The target is 4-hydroxy-4-methyl-2-oxoglutarate aldolase from Cactaceae: MVATTDICDANPSLLKTGELRVLLPLFQSYGKRRAFHGPVVTVKVFEDNVLVRQFLEEEKAAHRGEVLVVDGGGSRWCALLGGNLAQLAQDNGWAGIVVNGCVRDVDEINECDIGVKALGPSPVKSQKKGEGEKHVTVHFAGAVINDGDWLWADSDGILVSPSQLGC

The starting design is a helical minibinder of 87 residues: SEEEEREKRRRFFYRVDANLYVIFELIQDLEQQVSKSGKPSRQQLFQIENLRNQLDVYLYLYKEDKEVLKEILKLQKILEKLAEKSQ

In silico complex, binder last:
């Protein structure tokens, strides 16, 4: 994977126009994979992780190498991802997960070969009503993130672009 | 009128930037919801925070365009007033 710093240095005009989007530095890193990239799959939920689980467990072959972007509305009141779902993501070949919300079972997540960005930890589990929207445009951390965009994440940050960059 | 002004701003943002237009629509929807309920819910307070972050990026991107900046600042004021209703 090309470093996020290198992508920015190579594409100053895309940064200026806003086509290459830099997420605000709101996220902490979890999991063994410190750098990850791939095409984006979006899901928008609020304090409810049923749709998150559906993606991580149901579409194994279709999501290999993809990044799940979970817009949890920025809620810090519960976790949308725990150790079991991190293990599912690893086993099903996801490249990583970006959560506008919280995670739990951090020690278990950190044992998984997966990359996770999240706002922080919360020990409280989410609701299981099954509400939310899959494959929709999401807006958080100063960025617009479309289903099918490309995302790069490493220790220096998170980038999103409608085009695959870094070649 | 307020409705005519709202439509004028809608067309303005639509012409300028498709993503900024979406942010404008989200703010308009939020304003209507909070007006109906009287104050923002917990979910709406997080939504206000997220929308503030979005507008800060657009203030930077359009820092050389006085007319766009003026309209973005109006949106920031709307969000500020909505957040104040929670107090």

The site combines target loops carrying F46, E47 and G73 to W77 with a strand and turn region from H139 to V144. The binder's helix 3 runs across both and also reaches target L24 and G18, while helix 2 rests against target H139 and V144. Structures and effects on binding here all come from a structure prediction model, so they are plausible guesses rather than measurements. Substitutions always refer to the binder, and each variant is made from and compared with the template, the best design so far.

What does R42→N do to a helix 3 position that forms a salt bridge with target E47 and leans on target W77? Predicted affinity decreases, and the binder can no longer be placed with confidence. Asparagine is short and neutral, so it probably cannot replace the charge pair.

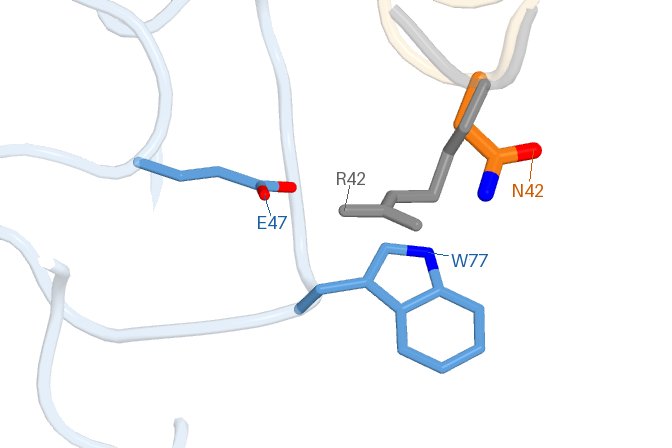
R42→N beside target E47 and W77, laid onto the template's pose, with the old side chain gray, the new one orange and target residues blue. The close-ups each come from a single predicted structure, whose polar contacts are dashed; the description keeps to bonds found in a majority of the models.

How does the design respond to L26→A with F46→Y, where binder L26 touches target H139 and binder F46 lies against target F46, G74, S75 and W77? The modelled interface improves, and this variant becomes the template. A26 still touches target H139, while Y46 keeps the ring's contacts and adds a hydrogen bond to target W77. Elsewhere, binder I23 reaches target H139 and V144, and binder N50 hydrogen bonds to H139. Binder V22 and Q54 leave that histidine, and binder E49 loses a salt bridge to target R76. Either the new hydroxyl or the room left by alanine could explain the gain.

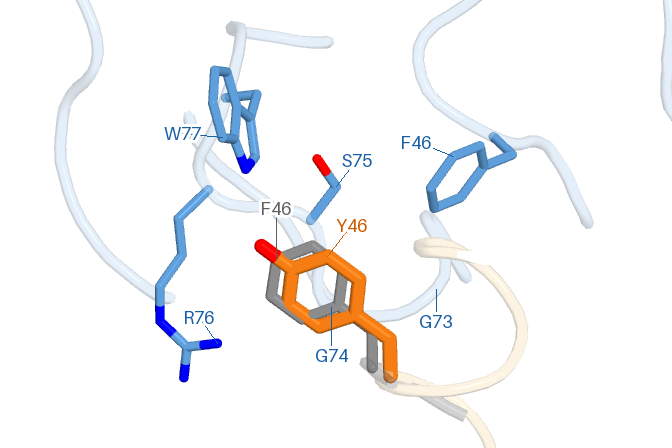
F46→Y among target F46, G73, G74, S75, R76 and W77.

What follows from Q43→E, which puts a charge on a side chain resting against target F46? Predicted affinity falls sharply, with no reliable binding arrangement. The shape hardly changes, so the likely cost is holding a carboxylate against an aromatic ring, near the acidic target E47.

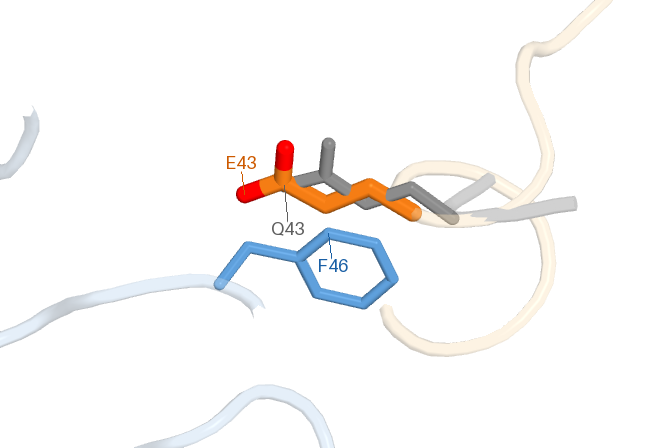
Q43→E next to target F46.

Farther along helix 3, binder L61 touches target G18, so what is the effect of L61→Q? The modelled interface deteriorates badly, and the binder's position becomes uncertain. Leucine may cover the backbone at this glycine in a way that a polar amide does not.

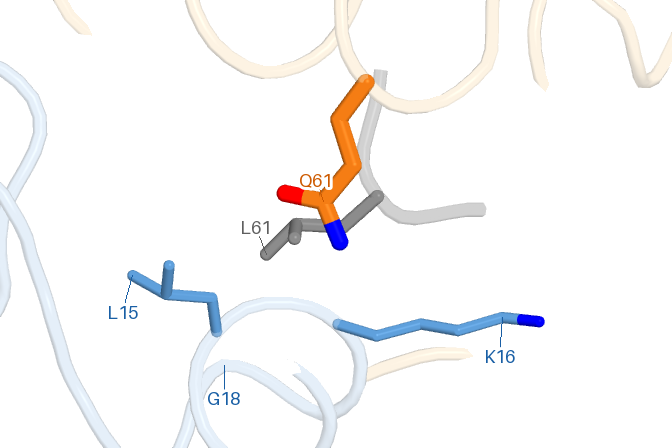
L61→Q near target L15, K16 and G18.

What if Q43→E, at the contact with target F46, comes with Q47→D, at a position with no steady partner? Predicted affinity decreases, and no dependable complex emerges. The drop is milder than with Q43→E alone, suggesting that the aspartate offsets some of the harm.

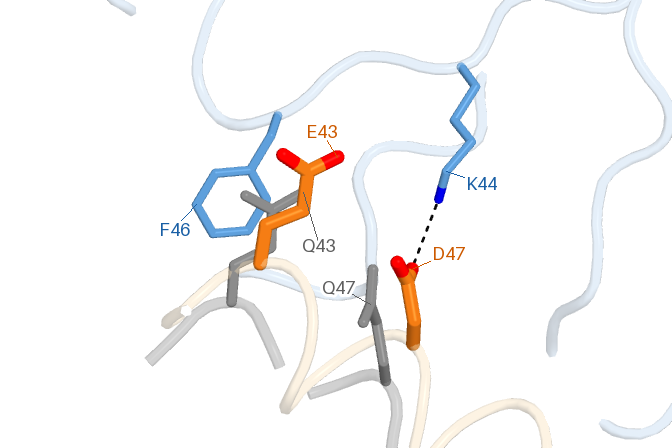
Q43→E and Q47→D with target K44 and F46.

How does Y46→V fare, replacing a residue that lies on target F46, G74, S75 and W77 and hydrogen bonds to that tryptophan? Predicted affinity falls steeply, leaving the docking unresolved. A small, branched valine probably cannot span these loops, and it is also less suited to a helix.

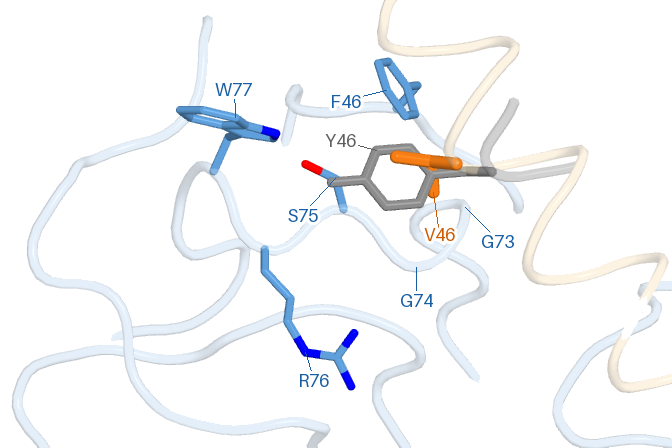
Y46→V facing target F46 and G73 to W77.

Binder L51 sits against target H139, so what happens with L51→Y? The modelled interface deteriorates, and the new contacts cannot be read reliably. Tyrosine can stack with histidine, but here it may be too bulky for the space that leucine fills.

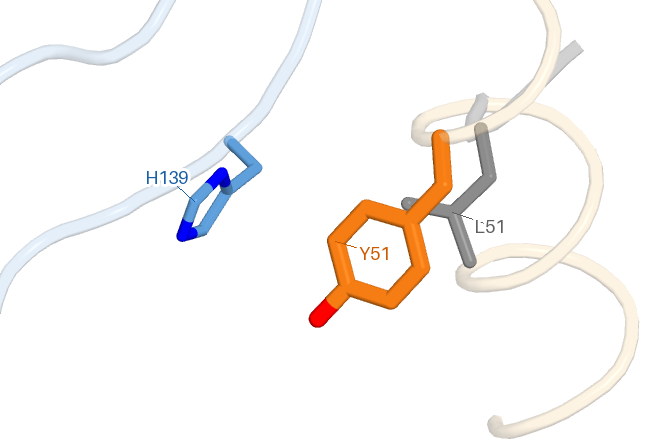
L51→Y beside target H139.

What comes of R42→K with Q43→F, given that the arginine meets target E47 and W77 and the glutamine meets target F46? There is a large decrease in predicted affinity, without a trustworthy placement. Lysine keeps the charge but lacks arginine's flat guanidinium group, and phenylalanine may crowd the target's ring. Either could be responsible.

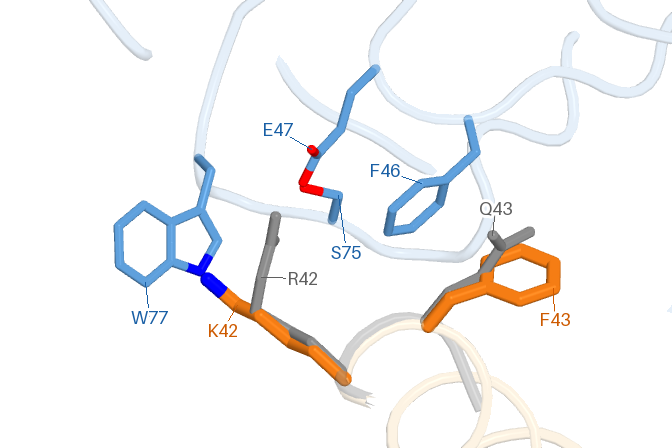
R42→K and Q43→F, laid onto the template's pose, with target F46, E47, S75 and W77.

Binder Y46 covers target F46, G74, S75 and W77, while binder N50 hydrogen bonds to target H139 and A141 and touches target F140. What do Y46→W and N50→R do together? The modelled interface deteriorates severely, and no clear binding mode remains. Both new side chains are larger, so crowding is plausible, though their effects cannot be separated.

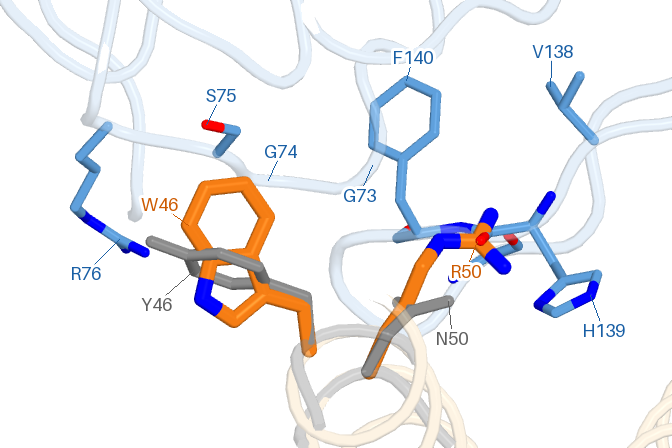
Y46→W and N50→R, laid onto the template's pose, with target G73 to R76, V138 to F140 and A143.

How does N53→L affect a position that touches target L24? Predicted affinity falls a long way, and the binder's orientation is left in doubt. Pairing leucines looks chemically reasonable, and the old contact does not explain this result.

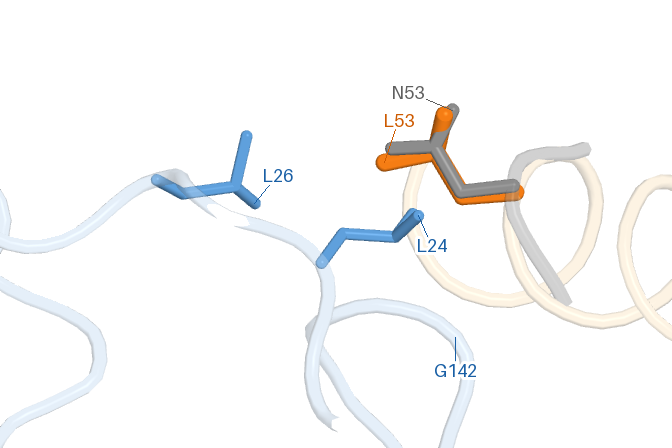
N53→L near target L24, L26 and G142.

What happens when L51→Y and L61→Q are combined, altering the contacts with target H139 and G18 at once? Predicted affinity decreases greatly, with no settled fit. Each substitution is unfavorable alone, and neither appears to compensate for the other.

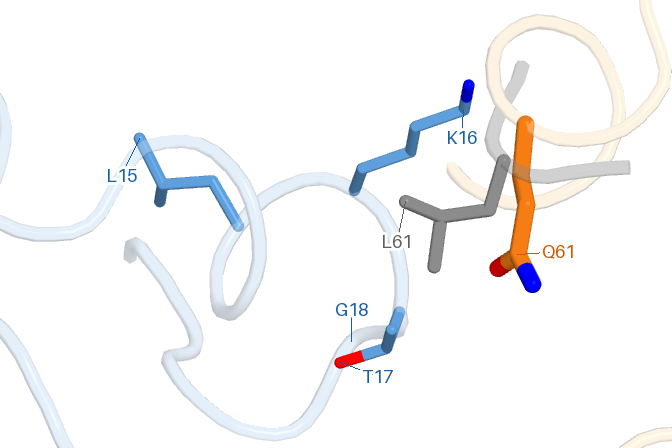
L61→Q alongside target L15 to G18.

Binder D17, in a loop, only grazes target T17, whereas binder Y46 lies across target F46, G74, S75 and W77. How does D17→Q with Y46→H turn out? The modelled interface deteriorates, and its geometry becomes uncertain. Histidine's smaller, more polar ring may cover the target loops less well, although the other substitution could also contribute.

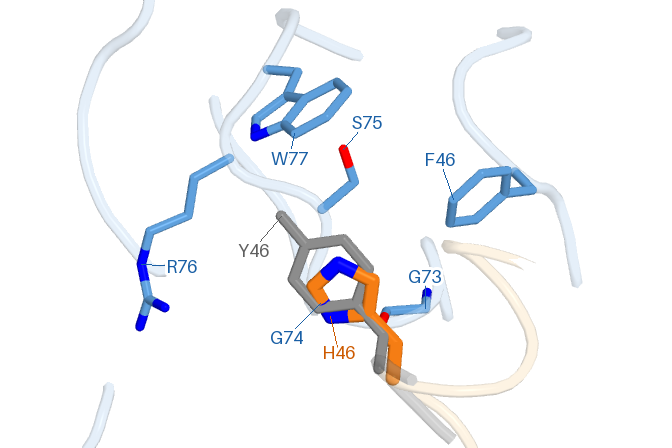
Y46→H among target F46 and G73 to W77.

What about R42→T with Y46→F, changing the residues that form a salt bridge to target E47 and a hydrogen bond to target W77? Predicted affinity falls heavily, and the model cannot position the binder reliably. Neither replacement can make its predecessor's polar interaction, which may account for the loss, but their shares are unknown.

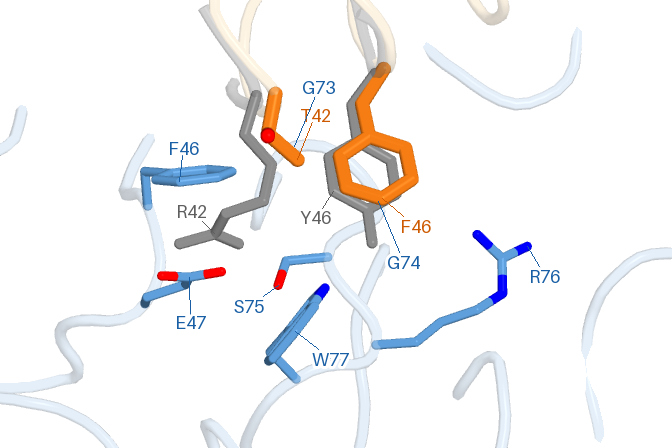
R42→T and Y46→F, laid onto the template's pose, with target F46, E47 and G73 to W77.

How do Q43→M and L61→Y behave at the positions touching target F46 and G18, respectively? The modelled interface deteriorates greatly, with no convincing arrangement of the chains. Methionine gives up a polar amide and tyrosine adds bulk near the target backbone, and either might disturb the fit.

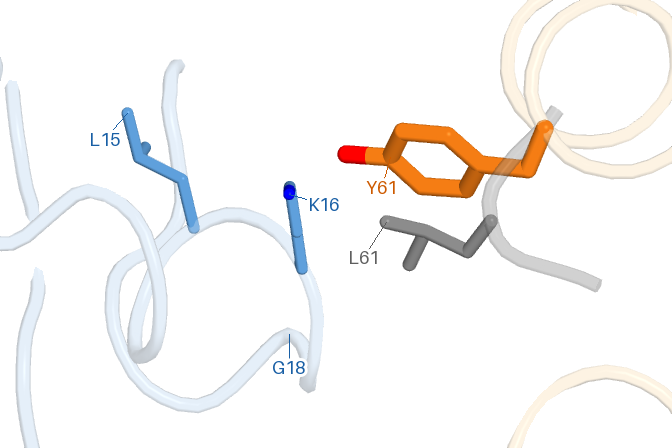
L61→Y close to target L15, K16 and G18.

Binder Q47 has no steady partner, while binder Q54 lies on target G142 and A143 and hydrogen bonds to the latter's backbone. What results from Q47→D with Q54→L? Predicted affinity rises, and both substitutions enter the template. D47 hydrogen bonds to target H139, and L54 spreads over target H139, F140, G142 and A143. Binder R42 and Y46 move off target W77, gaining target F46 and G73 respectively, and binder N50 hydrogen bonds to the backbone of that glycine. Leucine plausibly suits this largely nonpolar patch, but the aspartate may matter too.

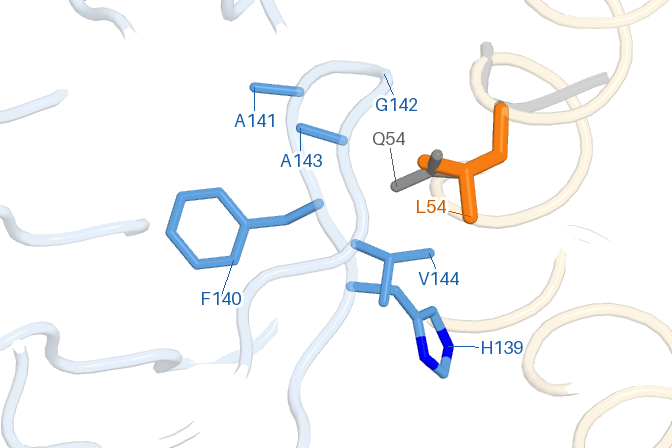
Q54→L against target H139 to V144.

With binder Y46 now resting on target F46, G73, G74 and S75, what does Y46→F do alone? Predicted affinity decreases sharply. The ring keeps the same partners, but binder R42 leaves target F46, binder D47 trades its bond to target H139 for a salt bridge with target K44, and binder L54 reaches target V144. The hydroxyl appears important, though these contacts do not show why.

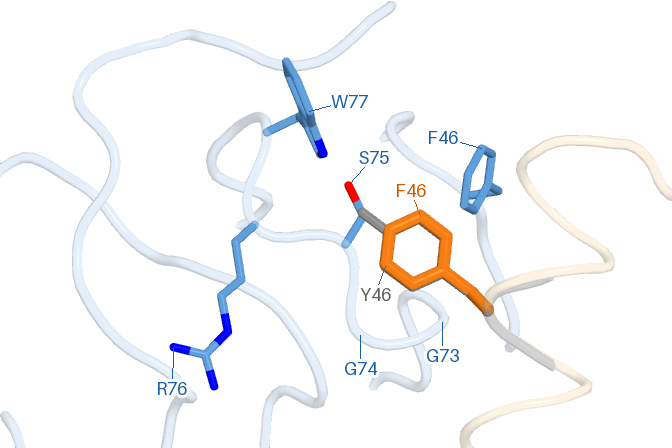
Y46→F with target F46 and G73 to W77.

On helix 2, binder V22 now touches target V144, so how does V22→S fare? Predicted affinity increases greatly, and the variant becomes the template. S22 hydrogen bonds to target H139, while binder D47 switches from that histidine to a salt bridge with target K44. Binder N19 gains a hydrogen bond to the backbone of target G18, binder L54 reaches target V144, and binder N53 and L61 lose touch with target L24 and G18. Serine probably gives the histidine a small, well placed polar partner. The shifts at binder D47 and L54 also accompany Y46→F, so they seem insufficient alone.

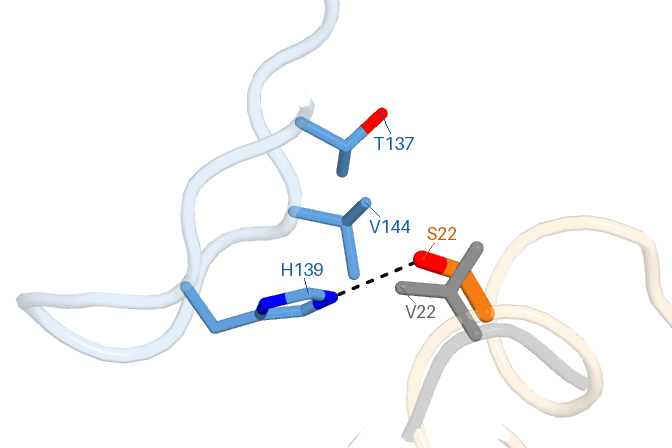
V22→S near target T137, H139 and V144.

What is the effect of Q43→E with Y58→L, where the glutamine rests on target F46 and the tyrosine just brushes target G18 and R21? Predicted affinity falls, so the template is unchanged. E43 still touches target F46, and L58 has no steady partner. A poorly placed charge would fit the earlier glutamate variants, though losing the tyrosine may contribute.

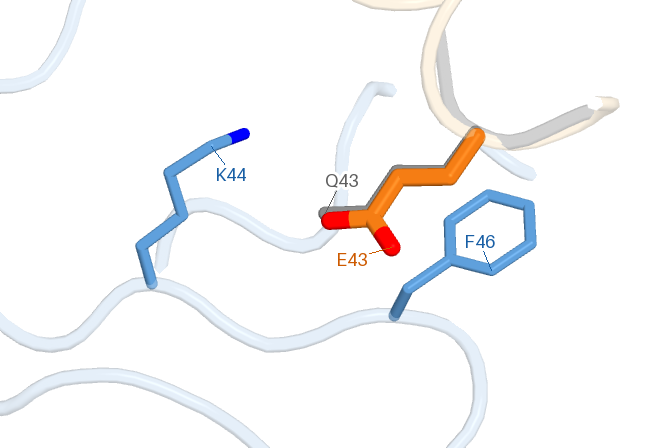
Q43→E beside target K44 and F46.

The best design carries V22→S, L26→A, F46→Y, Q47→D and Q54→L, with a confidently modelled interface and predicted affinity far above the start: SEEEEREKRRRFFYRVDANLYSIFEAIQDLEQQVSKSGKPSRQQLYDIENLRNLLDVYLYLYKEDKEVLKEILKLQKILEKLAEKSQ

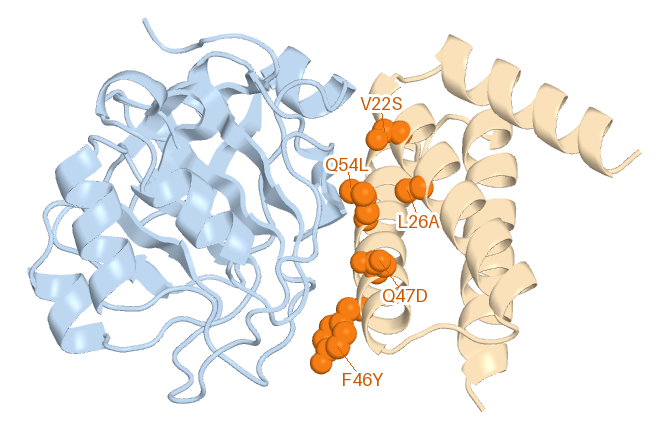
The whole final complex, with the target pale blue, the binder pale orange and side chains that differ from the start as orange spheres.

Against this target, the predictions favor a helix that joins the loops around target F46 and G73 to the patch from target H139 to V144. At the loops, they favor binder arginine at 42 to pair with target E47, neutral glutamine at 43 against target F46, and tyrosine, hydroxyl included, at 46. Toward the middle, the preferred binder has aspartate at 47 for target K44, asparagine at 50 for the backbone of target G73, and leucines at 51 and 54 for packing around target H139. The gains at 47 and 54 are seen together, as are those of alanine at 26 and tyrosine at 46. On helix 2, the clearest predicted benefit is a small polar serine at 22 facing target H139, with binder N19 and I23 covering target V144.

The predictions disfavor glutamate at binder position 43, a short neutral residue at 42, tyrosine at 51, and every tested variant that replaces the tyrosine at 46. They also favor keeping binder N53 and L61, although both are tested only in a template where they still touch the target.